Nanobody design against an ArsR-type helix-turn-helix protein

An aspartate on a helix of the target takes hydrogen bonds from both side chain and backbone of the starting nanobody's CDR2 loop. The target is an HTH ArsR-type domain-containing protein from Candidatus Bipolaricaulota. All structures and effects on binding are computed, and none has been tested experimentally.

Target sequence: MTVEMDRASGYTSVVERGVMELAKACSALGNAERVRIISYLLARRGSHCGQIAGALGMSSSAFSYHLRLLEEAGLVKRNRNGRLHCLSLTPALEDLLSVGVRRTLAKEGTRWTRKSNAR

Starting nanobody: EVQLAESGGGLVEPGGSLRLSCAASGRTEGIGKMGWGRQAPGKQRELVATISYLGLTTYVDSVKGRFTISRDNAKNTVYLQMNSLKPEDTAVYYCNAILSRFGSGSLESWGQGTQVTVSS

Computed backbone of the complex, before any changes:
């Protein structure tokens, strides 16, 4: 059954918006560096941008680019806590990944949270 | 902790419409899937509609085409537009929210309910 555009219905607009948001979130996860950022955040919440970038071996410009895509897709929110901007995951990730996959990524993420100084 | 507060219930004639609202308050940052369940007298509670964080919806067959679930993530509010109401829709309607624990499972929360009565 194809989704038909109902010219006056709000129901079709809500369903179509959800599909578009899902597609944007999936696209944002279609990159290994962004999955590593997600994995880090699954393992350690509340981390600020410099800490994550350093742990993953990313330049600040590469990290900023990937973070923007994750924020635009609704997967990550930036929260100000005093002078630091902490990053946190949104529940959008649960629309995309099962609990088992999220647990596996969290385990992978511990590799980088324990190596906060990659040097 | 999350508190769920339903409103919009009432008495309506068959064929009528009602719009239910549910506002979440408290620690709302982890709220993922939201939904509506209902419980008629002498029956078990059934989940009738759900909406994911990104807006993907599900409905039980008995309400498809008549009920529309929507949400406003900025207000942590979920709505149920109920059209073409039937006496069989008479029930207490409960708001439902799934609180994300990300790499762990999730925690389910329910509101106290709002009565919908469709007079025959």
């Amino acid at each position: 059954m194809t989704v038909e555009m109902d010219r006056a219905s709000g129901y079709t607009s809500v369903v179509e918006r959800g599909v578009m948001e899902l597609a944007k979130a999936c696209s944002a996860l279609g990159n290994a560096e962004r999955v590593r950022i997600i994995s880090y955040l699954l393992a350690r919440r509340g981390s600020h941008c410099g800490q994550i970038a350093g742990a993953l071996g990313m330049s600040s410009s590469a990290f900023s680019y990937h973070l923007r895509l994750l924020e635009e897709a609704g997967l990550v929110k930036r929260n100000r806590n005093g002078r630091l901007h902490c990053l946190s995951l949104t529940p959008a990730l649960e629309d995309l990944l099962s609990v088992g996959v999220r647990r596996t990524l969290a385990k992978e993420g511990t590799r980088w949270t324990r190596k906060s100084n990659a040097r | 902790e999350v508190q769920l507060a339903e409103s919009g219930g009432g008495l309506v004639e068959p064929g009528g419409s009602l719009r239910l609202s549910c506002a979440a308050s408290g620690r709302t940052e982890g709220i993922g899937k939201m939904g509506w369940g209902r419980q008629a007298p002498g029956k078990q509670r059934e989940l009738v509609a759900t909406i994911s964080y990104l807006g993907l919806t599900t409905y039980v067959d008995s309400v498809k085409g008549r009920f529309t679930i929507s949400r406003d993530n900025a207000k942590n509010t979920v709505y149920l537009q109920m059209n073409s109401l039937k006496p069989e829709d008479t029930a207490v309607y409960y708001c439902n929210a799934i609180l994300s624990r990300f790499g762990s499972g999730s925690l389910e929360s329910w509101g106290q309910g709002t009565q919908v009565t469709v007079s025959s």

Numbering is sequential along each chain, with no antibody scheme, and the aspartate is target D95. Edits are always in the nanobody. Each design is built on and compared with the reference, the best design so far.

The first design combines Y53V in CDR2 with S100E in CDR3. Y53 packs on target T90, P91 and A92 and bonds through its backbone to D95, while S100 rests on target P91 and hydrogen-bonds to E94. The pair is predicted to bind far worse, with no reliable pose. Valine may cover too little surface, and glutamate may repel target E94.

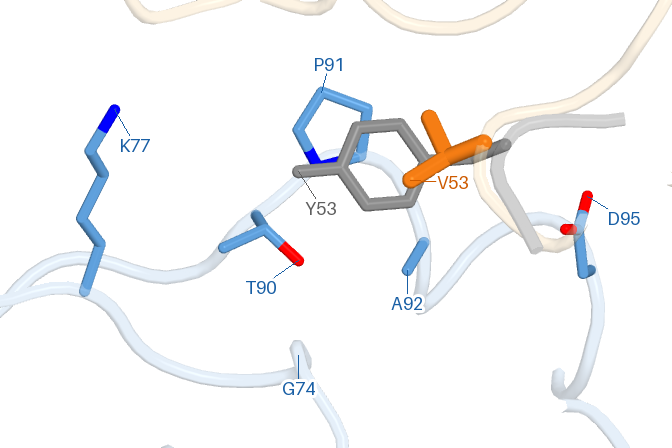
Y53V near target T90, P91, A92 and D95, with the old side chain gray, the new one orange and target residues blue. Here and below, any dashes link polar atoms that lie close in one sampled model; some don't hold up in repeat predictions, and the text doesn't count them.

Y53H changes the same tyrosine, alongside S104F at a CDR3 serine that grazes target V99 and R103. Predicted binding is much worse, and the placement is uncertain. The smaller, more polar histidine may be a poor substitute, or phenylalanine may crowd the edge.

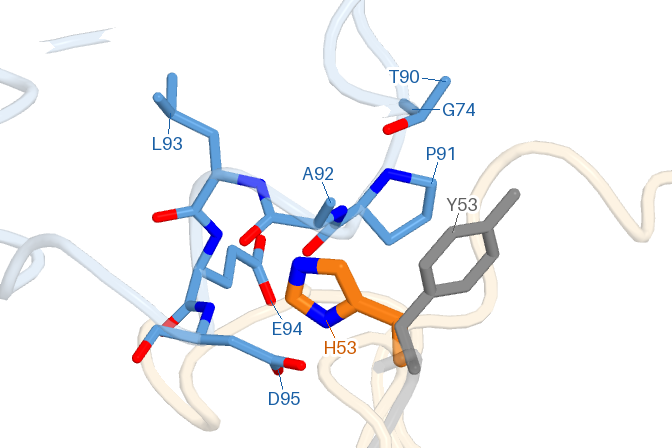
Y53H, overlaid on the earlier pose, near target T90, P91, A92 and D95.

Y59Q and F102E replace two aromatics. Y59 in CDR2 lies on target Y11; F102 in CDR3 packs on target R45, L89 and T90, with a backbone bond to target R102. This design is predicted to bind about as well as the reference, which stays. Q59 still meets Y11, while E102 keeps only R45, whose positive charge may offset the lost packing.

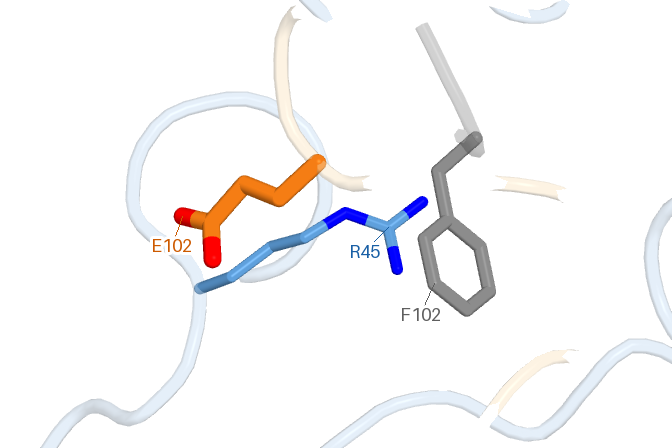
F102E beside target R45, with the old binder overlaid on the new pose.

L56Y and F102Y put tyrosine at that CDR3 position and at a CDR2 leucine covering target G18, V19 and L22. The result is predicted to bind worse. Y56 finds no steady contact, Y102 retains only target R45, and binder L54 loses target E21. A ring may be too bulky where leucine meets the helix.

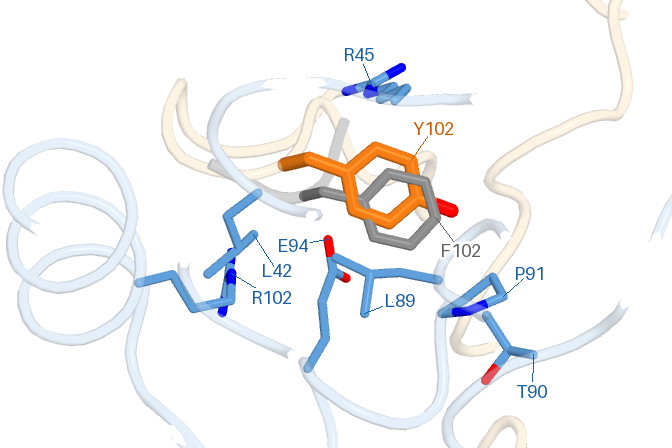
F102Y near target R45, L89, T90 and R102.

Y53S removes the ring from target T90 to A92, and G55E adds an acid at a CDR2 glycine that skims target V14 and G18. Binding is predicted to be worse. E55 forms a salt bridge with target R17, but S53 touches only A92 and loses the D95 bond. The new charge pair apparently cannot cover that loss.

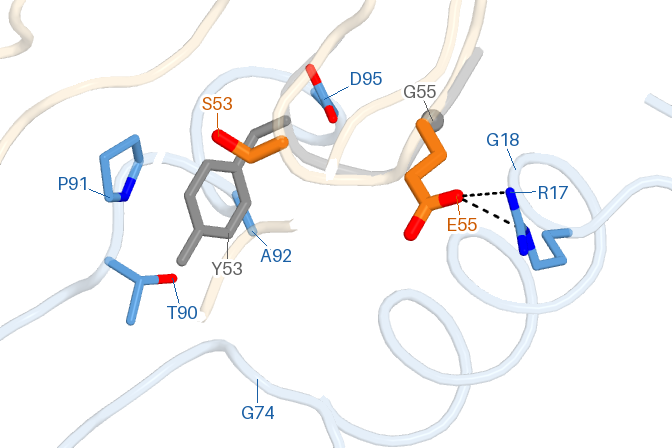
Y53S and G55E near target R17, P91, A92 and D95.

Y53T revisits the tyrosine, with G105A at a CDR3 glycine brushing target V99 and R103. This pair is predicted to bind worse. T53 keeps target A92 and D95, A105 remains marginal, and binder F102 and S106 gain bonds to target E94. Lost packing on target T90 and P91 is the likely cost.

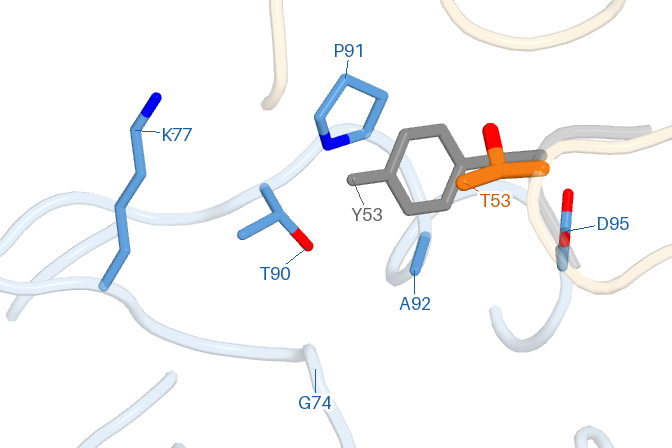
Y53T near target T90, P91, A92 and D95.

L54S, G55T and F102Y come together. L54 in CDR2 sits among target E21, L22, A92 and D95, its backbone bonded to D95; G55 has only light contact, and F102 lies on target R45, L89 and T90. The design is predicted to bind far worse and has no dependable pose. Serine may leave a hydrophobic gap, though any of the edits could contribute.

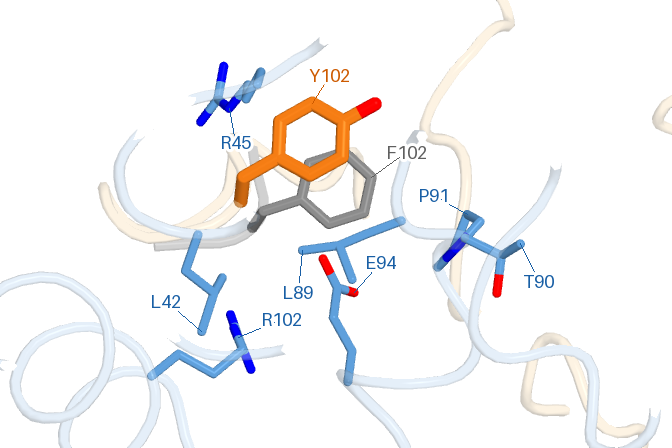
F102Y among target L42, R45, L89 and T90.

I31L alters a CDR1 residue just reaching target P91, and Y53P replaces the tyrosine on that same proline. Much worse binding is predicted, without a settled pose. Proline lacks both an aromatic ring and a backbone NH, so it could disrupt the packing and the D95 bond alike.

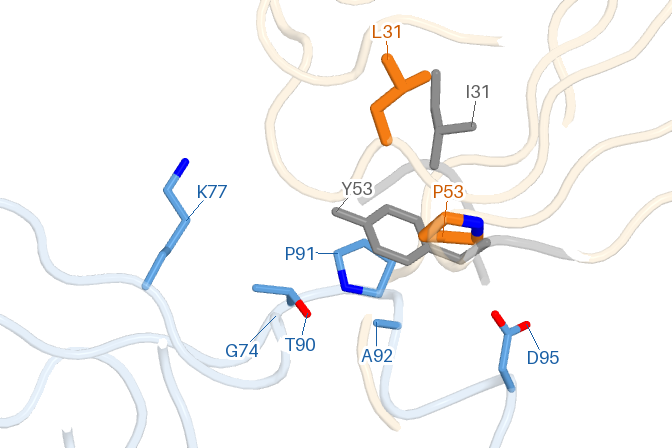
Y53P and I31L near target P91, A92 and D95.

G32T and G103N fill out two glycines, one in CDR1 grazing target P91 and one in CDR3 grazing target L42, R45, R102 and R103. Predicted binding is essentially unchanged, and neither edit is kept. T32 packs on target P91 and E94, N103 bonds to the target L42 backbone, and the binder F102 backbone bonds to E94. These gains may only balance the cost of removing water from polar groups.

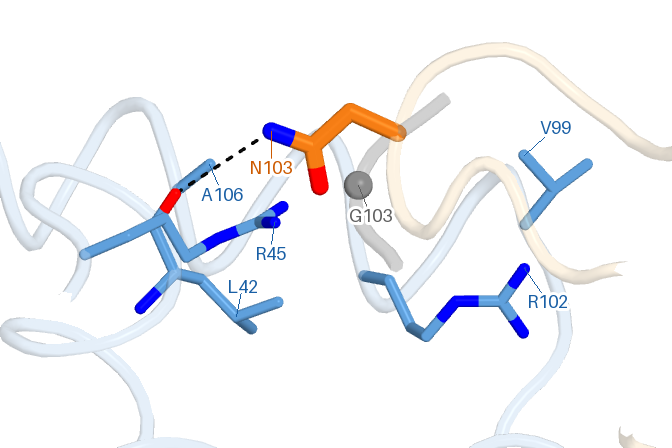
G103N near target L42, R45 and R102.

Y53W and L54N change both neighbors whose backbones hold target D95. They are predicted to bind far worse, and no trustworthy pose emerges. Tryptophan may be oversized, and asparagine too polar for target L22 and A92.

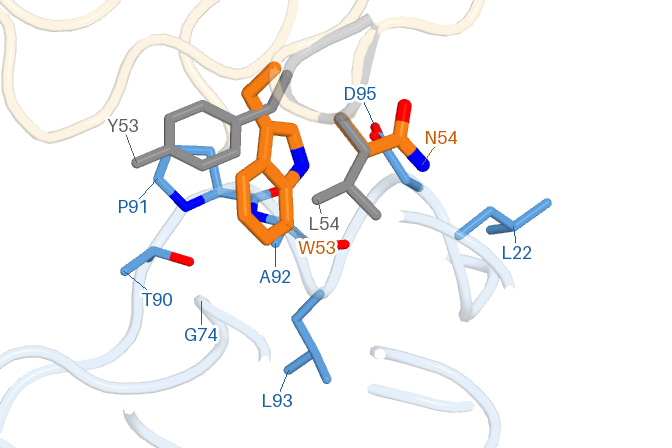
Y53W and L54N, overlaid on the earlier pose, near target L22, P91, A92 and D95.

L56R, S100F and G103V alter the leucine on target V19 and L22, the serine on target P91 and E94, and the glycine near target R103. The trio is predicted to bind far worse, its position unresolved. Charge on the hydrophobic patch or bulk against P91 could be responsible.

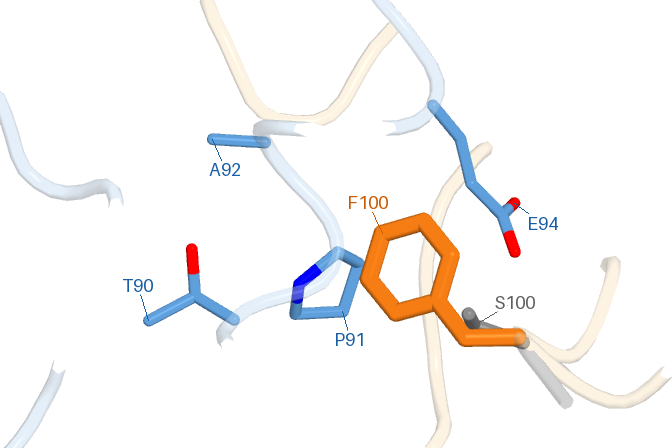
S100F, overlaid on the earlier pose, near target P91 and E94.

L54W enlarges the leucine between target L22 and A92, while Y59L replaces the ring on target Y11. Binding is predicted to be much worse, with no clear pose. Since an earlier design tolerates losing Y59, crowding by tryptophan is the likelier cause.

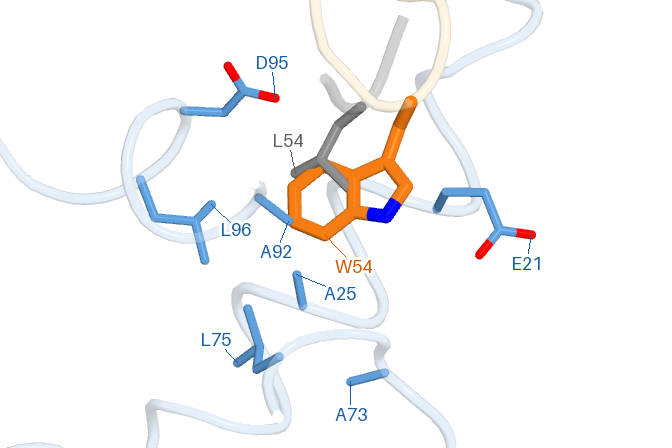
L54W near target E21, A25, A92 and D95.

E29D and G30N change two CDR1 residues at the fringe of target P91. This design is predicted to bind better and becomes the reference. Both still graze P91, and D29 also brushes target K77. Such faint contacts do not explain the gain.

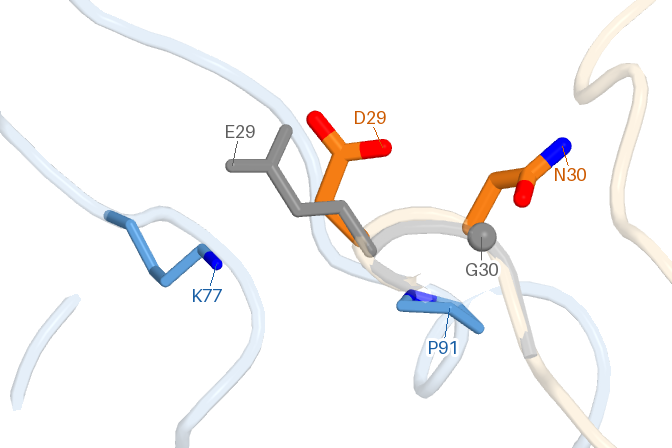
E29D and G30N near target K77 and P91.

S52T adds a methyl to the CDR2 serine bonded to target D95, and G105S changes a glycine loosely touching target E94, V99, R102 and R103. The pair is predicted to bind about the same and is set aside. T52 keeps the bond and packs on D95, S105 bonds to target R103, and the binder R101 backbone bonds to target E94. Exposed bonds like these may add little.

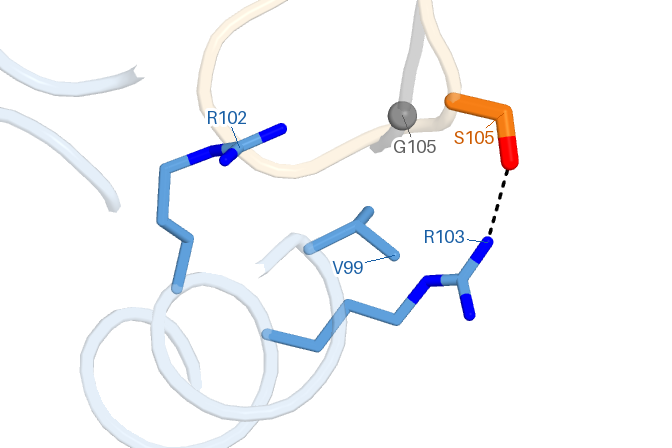
G105S near target V99, R102 and R103.

S100A removes the hydroxyl bonded to target E94, and G103V replaces the glycine skimming target L42, R102 and R103. Better binding is predicted, and both edits enter the reference. A100 packs on target P91 and E94, V103 packs on and backbone-bonds to target R103, and the binder R101 backbone bonds to E94. Small nonpolar groups probably fit snugly here, which suggests G103V was not the main problem in its earlier combination.

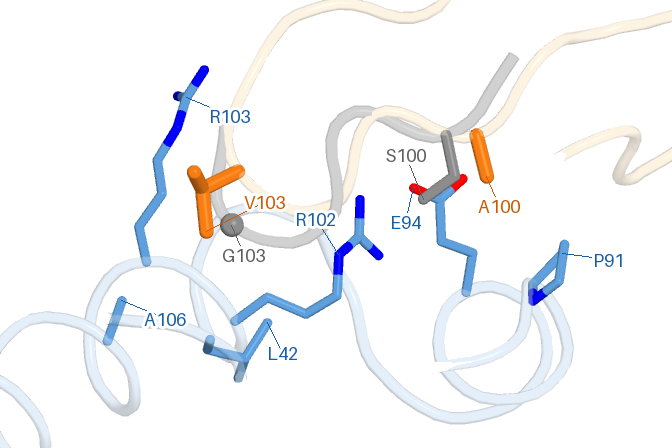
G103V and S100A near target L42, P91, E94 and R103.

R101E, G105E and S106D make CDR3 more acidic. R101 bonds through its backbone to target E94, G105 grazes target R103, and S106 grazes E94. The design is predicted to bind better and becomes the reference. E101 keeps the backbone bond, E105 stays marginal, and binder F102 gains target G46, although D106 puts a like charge near E94. The contacts offer little explanation; general attraction to the target's nearby arginines may help.

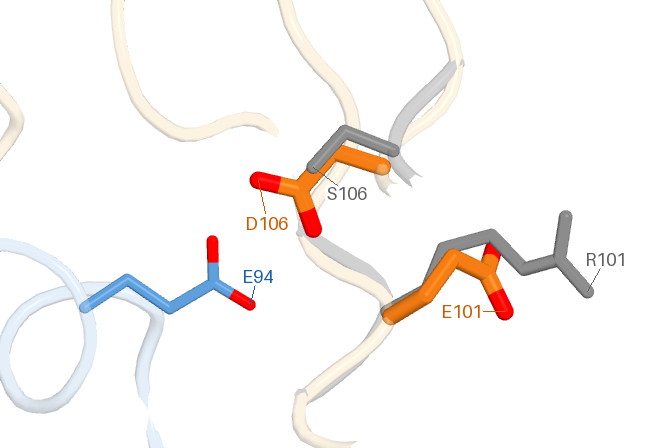
R101E and S106D beside target E94.

This last design is the best overall, with a confidently modeled interface, and is predicted to bind far better than the start. It carries E29D, G30N, S100A, R101E, G103V, G105E and S106D.

Final nanobody: EVQLAESGGGLVEPGGSLRLSCAASGRTDNIGKMGWGRQAPGKQRELVATISYLGLTTYVDSVKGRFTISRDNAKNTVYLQMNSLKPEDTAVYYCNAILAEFVSEDLESWGQGTQVTVSS

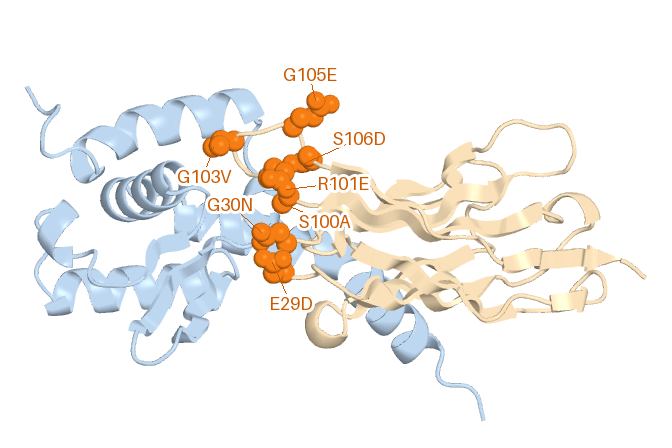
The final complex, with the target pale blue, the binder pale orange and side chains that differ from the start as orange spheres.

The predictions favor an intact CDR2: a small hydroxyl at 52 for target D95, tyrosine at 53 over target T90 to A92, and leucines at 54 and 56 against the helix spanning target G18 to L22. Every design altering 53, 54 or 56 is predicted to bind worse, although each carries other edits too.

In CDR3, they favor small nonpolar residues at 100 and 103, phenylalanine at 102 on target L89 and T90 (though glutamate is tolerated in one pairing), and backbone bonds to target E94, R102 and R103. Acids at 101, 105 and 106 are favored as a group, as is the CDR1 pair D29 and N30 near target K77 and P91. The predictions argue against bulk or charge at 100, and against trading CDR2 packing for extra polar contacts at the rim.